Interviewer: The target is Polymerase nucleotidyl transferase domain-containing protein: MGEETDSRIVDFLQKVREKYNIRQAIFFGSRAKGKHLKDSDYDIILVSEDFRDIFFSRRSALMYDFWKHWPVEIEPLCYTPEEFEVKKKQMGVVREALKEGIPLC

The starting minibinder is: MSDKEFAKRIIKFLKRHFKILLKDYRSDGKNSEYYKDQLDELLNEILELIKKDSFSEEVKRELKEMYKAYRKLIR

Predicted structure:
């Protein structure tokens, strides 16, 4: 990334890590590339064992408490380590994020 | 977060995610099987959410309507 990482996504991750054991986090999409519209969403992948036995959509909903008071939209894709390993082998958003995203941890 | 607000966020996520996958499915013929698999996975999650007894009847009704509408859009 040719520009400084947006402090809001870093702050979001730090708050999430107070409650969840995040193994990996990847900031990706237009904001990570610095080629975003003003109101573009923040895209982030979160990987944690703590997401086991939680529906995929529920995981994203649980993250809302960490950003609901900000004038932004954060779109987290939350995977278990096992799910993440499978998604890495498929074409799609995870592979794109690994190629072009910014690892935050 | 209240159960009502939580359900609202789940439904919002499902709607947004479906729209993105459907757009990619319709525009990228080379990868249509991958996007179809992802759409089918999302439909299955909606069915599983409907089975969860903790949701109100209002939320379950909305999920049933979503499932019905979305299945038609990918057939």
């Amino acid at each position: 990334m040719g520009e400084e990482t947006d402090s809001r996504i870093v702050d979001f991750l730090q708050k999430v890590r107070e409650k969840y054991n995040i193994r990996q986090a990847i900031f990706f999409g237009s904001r990570a590339k610095g080629k975003h519209l003003k109101d573009s969403d923040y895209d982030i992948i979160l990987v944690s064992e703590d997401f086991r036995d939680i529906f995929f959509s529920r995981r994203s909903a649980l993250m809302y408490d960490f950003w609901k008071h900000w004038p932004v939209e954060i779109e987290p894709l939350c995977y278990t380590p096992e799910e993440f390993e499978v998604k890495k082998k498929q074409m799609g958003v995870v592979r794109e994020a690994l190629k072009e995203g910014i690892p935050l941890c | 977060m209240s159960d009502k607000e939580f359900a609202k966020r789940i439904i919002k996520f499902l709607k947004r995610h479906f729209k993105i996958l459907l757009k990619d499915y319709r525009s990228d013929g080379k990868n249509s099987e991958y996007y179809k698999d992802q759409l089918d996975e999302l439909l299955n999650e909606i069915l599983e959410l409907i089975k969860k007894d903790s949701f109100s009847e209002e939320v379950k009704r909305e999920l049933k309507e979503m499932y019905k509408a979305y299945r038609k859009l990918i057939r």

Designer: All structures and binding effects here are computational predictions, with no experimental measurements behind them.

Interviewer: What does D24E do in the binder's first helix?

Designer: It is level with the starting design by the score, so we keep the original. Asp24 has no steady contact, whereas the longer glutamate reaches the target's Lys87, Gly92 and Val93 backbone. The pose shifts, however, and the binder's Phe6 and Phe13 lose some packing, which may cancel the gain.

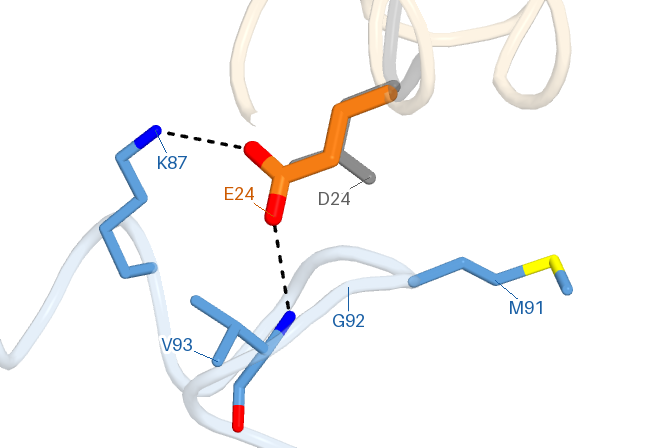
D24E near the target's Lys87, Met91, Gly92 and Val93, with the old binder overlaid on the new pose, the old side chain gray, the new orange and target residues blue. Here and below, any dashes link polar atoms that lie close in one sampled model; a bond that most other predictions lack is treated as absent in the text.

Interviewer: And L49E, in the second helix?

Designer: This mutant is superior by the score and becomes the current lead. Leucine only packs against the target's Phe55. Glutamate keeps that contact and adds a salt bridge to the target's Arg58, so charge pairing is the likely benefit.

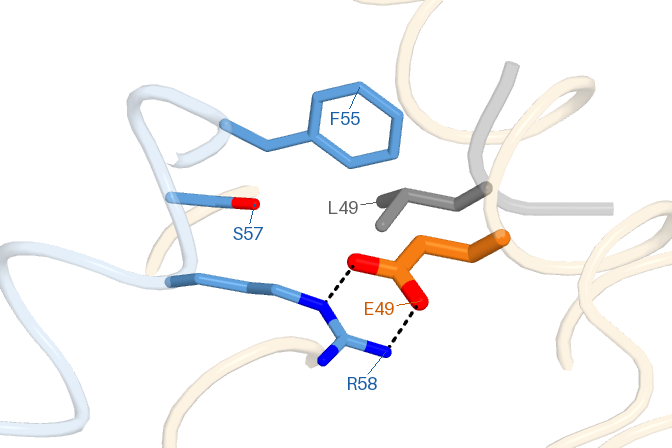
L49E with the target's Phe55, Ser57 and Arg58.

Interviewer: What about K23Y in the first helix with K52Y in a loop?

Designer: The pair is inferior by the score, and we drop it. Position 23 makes no lasting contact either way. Tyr52 lies against the target's Arg58, removing a like-charge encounter, but the binder loses contacts with Phe55 and Met91 and a hydrogen bond to Arg58. This mutant cannot tell us which mutation is responsible.

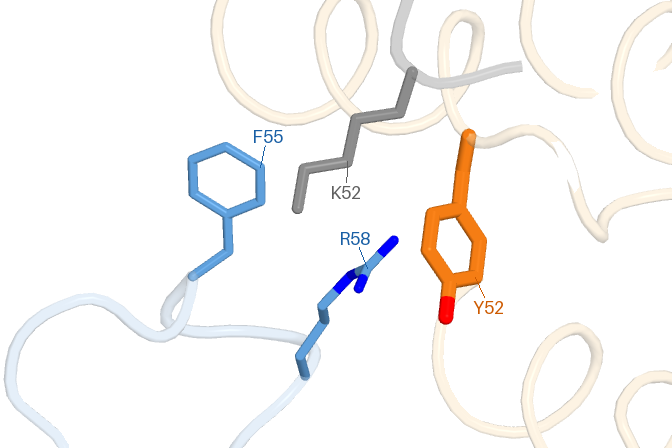
K52Y with the target's Phe55 and Arg58.

Interviewer: How do the loop mutations N31L and S54K fare together?

Designer: By the score they are inferior to the current lead. Asn31 rests on the target's Met91 and Ser54 hydrogen-bonds to its Arg58, and neither replacement holds a contact. The binder's Tyr34 and Tyr35 also leave Met91. Either site could explain the decline.

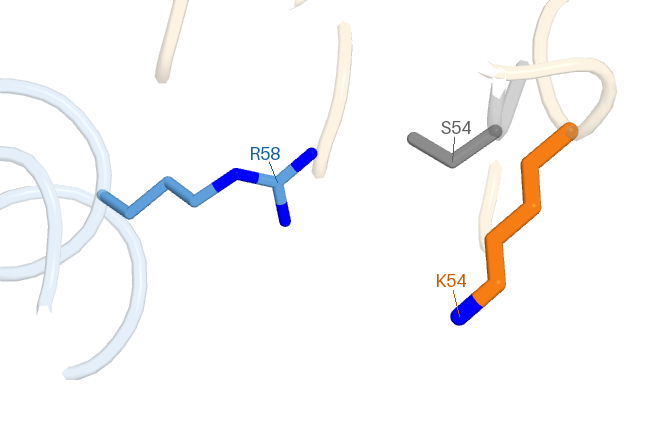
S54K with the target's Arg58.

Interviewer: Suppose we combine E5V and E48M, one in each helix?

Designer: The score is essentially unchanged, and so is the current lead. Position 5 trades a salt bridge with the target's Lys68 for packing on Tyr64, while Met48 sits against the target's Phe55 as glutamate does. The gains and losses may simply balance.

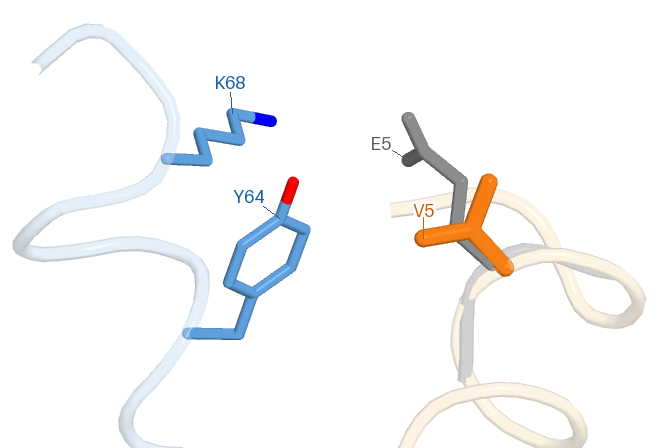
E5V with the target's Tyr64 and Lys68.

Interviewer: What happens with S27L in the first helix?

Designer: It comes out inferior by the score and is discarded. Serine has no steady partner, and leucine only grazes the target's Met91, so the added hydrophobic surface finds little to cover. Contacts change further along the helix, including loss of the salt bridge from the binder's Glu5 to Lys68, but no clear cause emerges.

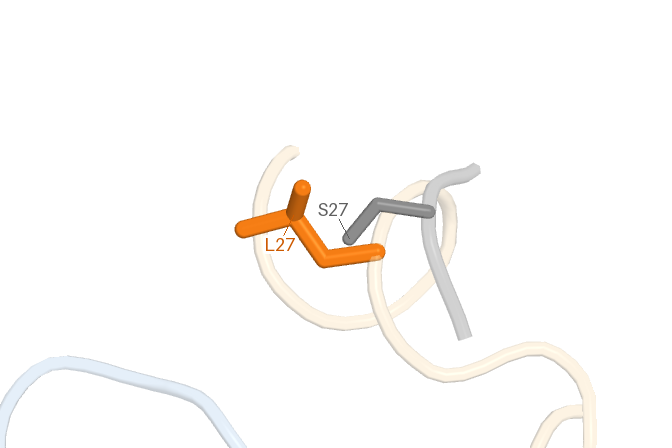
S27L, with the old binder overlaid on the new pose and no target residue near enough to draw.

Interviewer: And R9T with D28N, both in that helix?

Designer: Superior by the score, this mutant takes over as the current lead. Thr9 keeps the packing on the target's Ala61 and Tyr64 but gives up arginine's contact with Trp67 and salt bridge to Glu73. Asn28 loses aspartate's faint touch on Met91. The binder's Ile10 and Phe13 now reach Ala61, so the helix may sit better, though neither mutation can be credited alone.

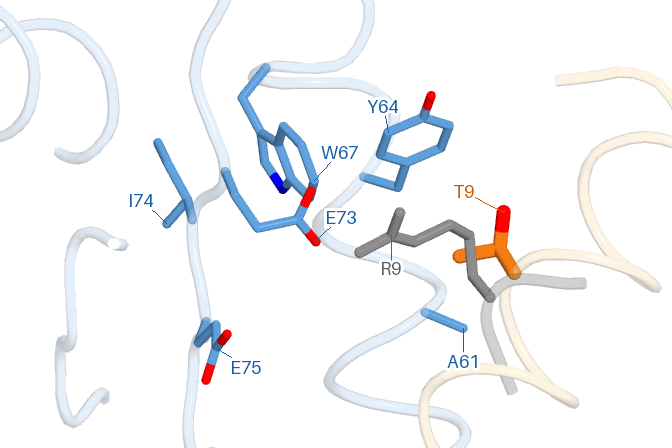
R9T with the target's Ala61, Tyr64, Trp67, Glu73, Ile74 and Glu75.

Interviewer: What does E45D do in the second helix?

Designer: It is inferior by the score, so Glu45 stays. Glutamate hydrogen-bonds to the backbone of the target's Ser57 and Arg58, near the start of a helix, where free amide groups suit a carboxylate. Aspartate retains only the Phe55 contact, probably because it is one carbon too short.

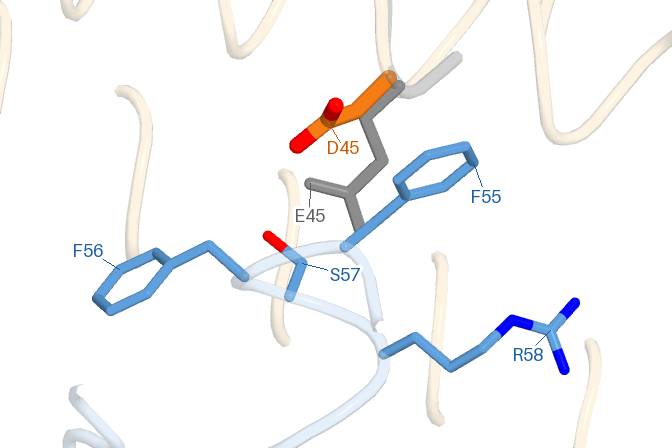
E45D with the target's Phe55, Phe56, Ser57 and Arg58.

Interviewer: How about L14F in the first helix?

Designer: That mutant is inferior by the score and is set aside. Both side chains pack against the target's Ser57, so the contacts don't explain it. The rigid ring may fit the space less well.

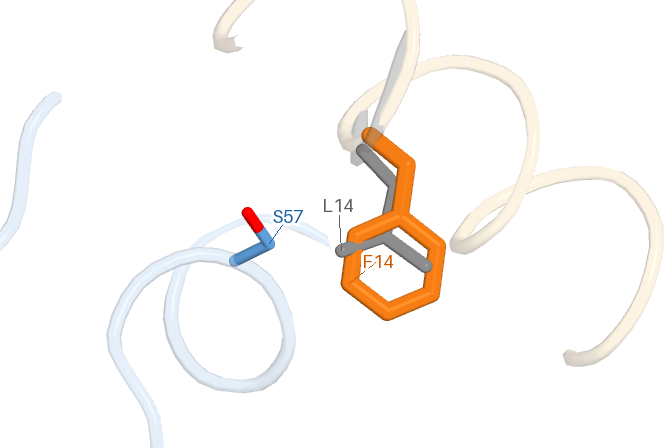
L14F with the target's Ser57.

Interviewer: What about K52Y alone?

Designer: It proves superior by the score and joins the current lead. Lysine puts a positive charge near the target's Arg58, whereas tyrosine packs against it, plausibly replacing repulsion with a favorable contact. The binder's Glu45 also gains a hydrogen bond to the Phe56 backbone. This casts suspicion on K23Y in the earlier pair, although the binder has changed since.

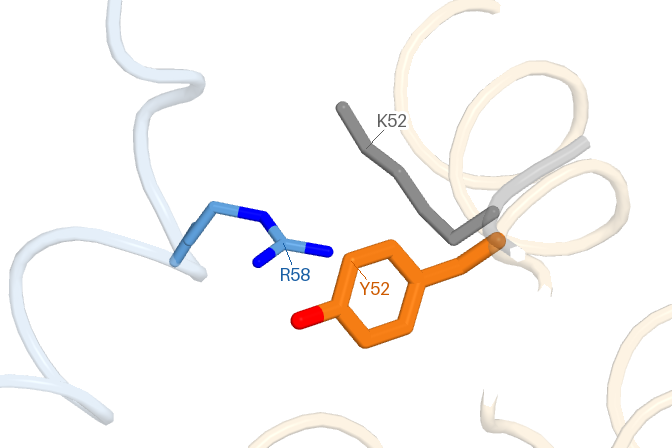
K52Y with the target's Arg58.

Interviewer: And H17D in the first helix?

Designer: It ties by the score, and we keep histidine. Aspartate preserves the hydrogen bond to the target's Ser57 and the Phe56 contact, but no longer touches Leu77. The binder's Arg16 picks up Leu77 and hydrogen-bonds to Ser60 and the Pro76 backbone, perhaps compensating.

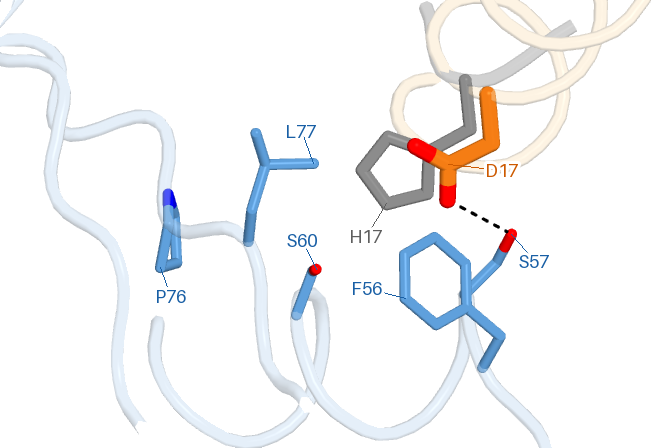
H17D with the target's Phe56, Ser57, Ser60, Pro76 and Leu77.

Interviewer: What comes of E49K?

Designer: It is far inferior by the score and is rejected. Glu49 forms a salt bridge with the target's Arg58, while with lysine the binder cannot be placed reliably. Repulsion is the likely reason, consistent with the acid outperforming leucine here.

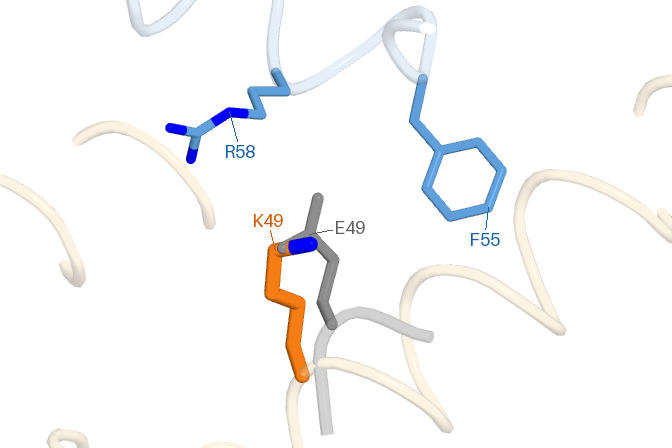
E49K with the target's Phe55 and Arg58.

Interviewer: How does E45D behave now that Tyr52 is present?

Designer: The mutant is far inferior by the score, so glutamate remains. Glu45 now hydrogen-bonds to the target's backbone at Phe56, Ser57 and Arg58, and aspartate loses all of that. Having more to lose may explain the steeper drop.

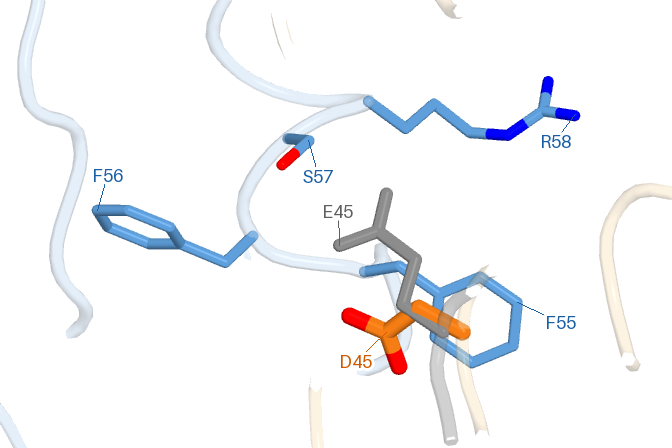
E45D with the target's Phe55, Phe56, Ser57 and Arg58.

Interviewer: What about I10L together with D24E?

Designer: The combination is superior by the score, giving a new current lead. Leu10 keeps isoleucine's packing on the target's Arg58 and Ala61 and adds Ser57. Asp24 only brushes the target's Met91 and Gly92, while Glu24 settles against Gly92 and hydrogen-bonds to the Val93 backbone. The binder's Ile20 also meets Val93. D24E alone was neutral in the starting design, but that does not tell us its share here.

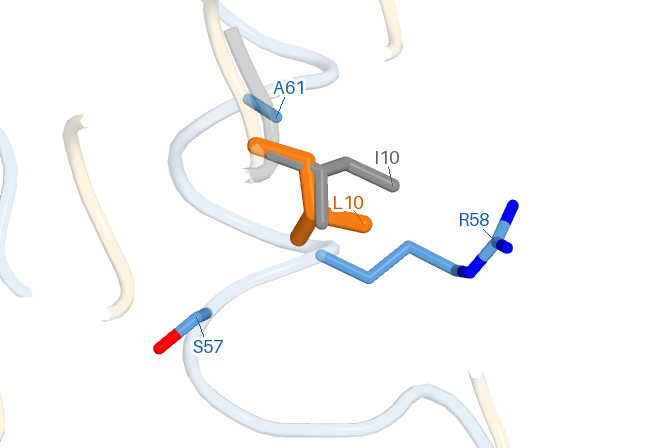
I10L with the target's Ser57, Arg58 and Ala61.

Interviewer: And I20V with Y34V, one in each helix?

Designer: By the score this mutant is inferior, and it is not kept. Val20 loses isoleucine's contact with the target's Val93. Tyr34 packs against the target's Val86 and Gln90 and hydrogen-bonds to Lys87, whereas valine retains only Gln90. Both smaller side chains seem to fall short, though their effects are not separated.

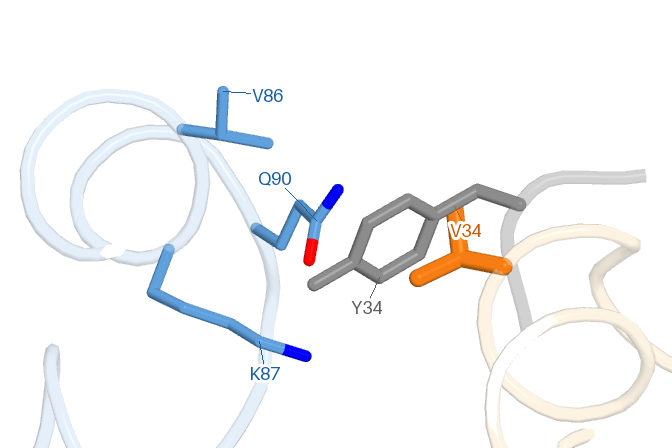
Y34V with the target's Val86, Lys87 and Gln90.

Interviewer: What does L14R do?

Designer: It is far inferior by the score, so Leu14 stays. Leucine packs against the target's Ser57, but arginine yields no dependable model of the complex. Since phenylalanine also loses ground, space may be tight, and a positive charge near the target's Arg58 could add to the cost.

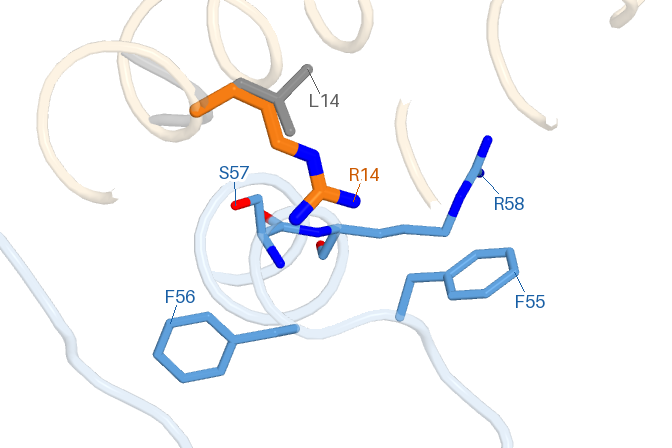
L14R overlaid on the earlier design's pose, with the target's Phe55, Phe56, Ser57 and Arg58.

Interviewer: Which design is best overall?

Designer: The current lead, carrying R9T, I10L, D24E, D28N, L49E and K52Y. It is far superior to the start by the score, and its interface is predicted with confidence.

Its sequence is: MSDKEFAKTLIKFLKRHFKILLKEYRSNGKNSEYYKDQLDELLNEILEEIKYDSFSEEVKRELKEMYKAYRKLIR

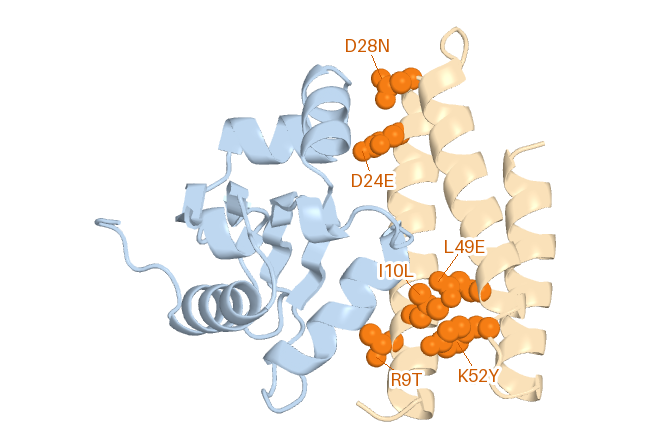
The whole final complex, with the target pale blue, the binder pale orange and the side chains that differ from the start as orange spheres.

Interviewer: So what does this target want from a binder?

Designer: The predictions favor careful matching around the target's Phe55 to Arg58: glutamate at binder position 45 to reach the backbone, glutamate at 49 to pair with Arg58, and tyrosine at 52 to lie against it. Along the target helix from Ser57 to Tyr64, they favor packing by the binder's Phe6, Thr9, Leu10, Phe13 and Leu14. Around the target's Val86 to Val93, the best design uses side chains with reach, namely Ile20, Glu24 and Tyr34, though the evidence for them comes from paired mutations.

They argue against lysine near the target's Arg58, aspartate at binder position 45, phenylalanine or arginine at 14, and leucine at 27, where it has little to pack against.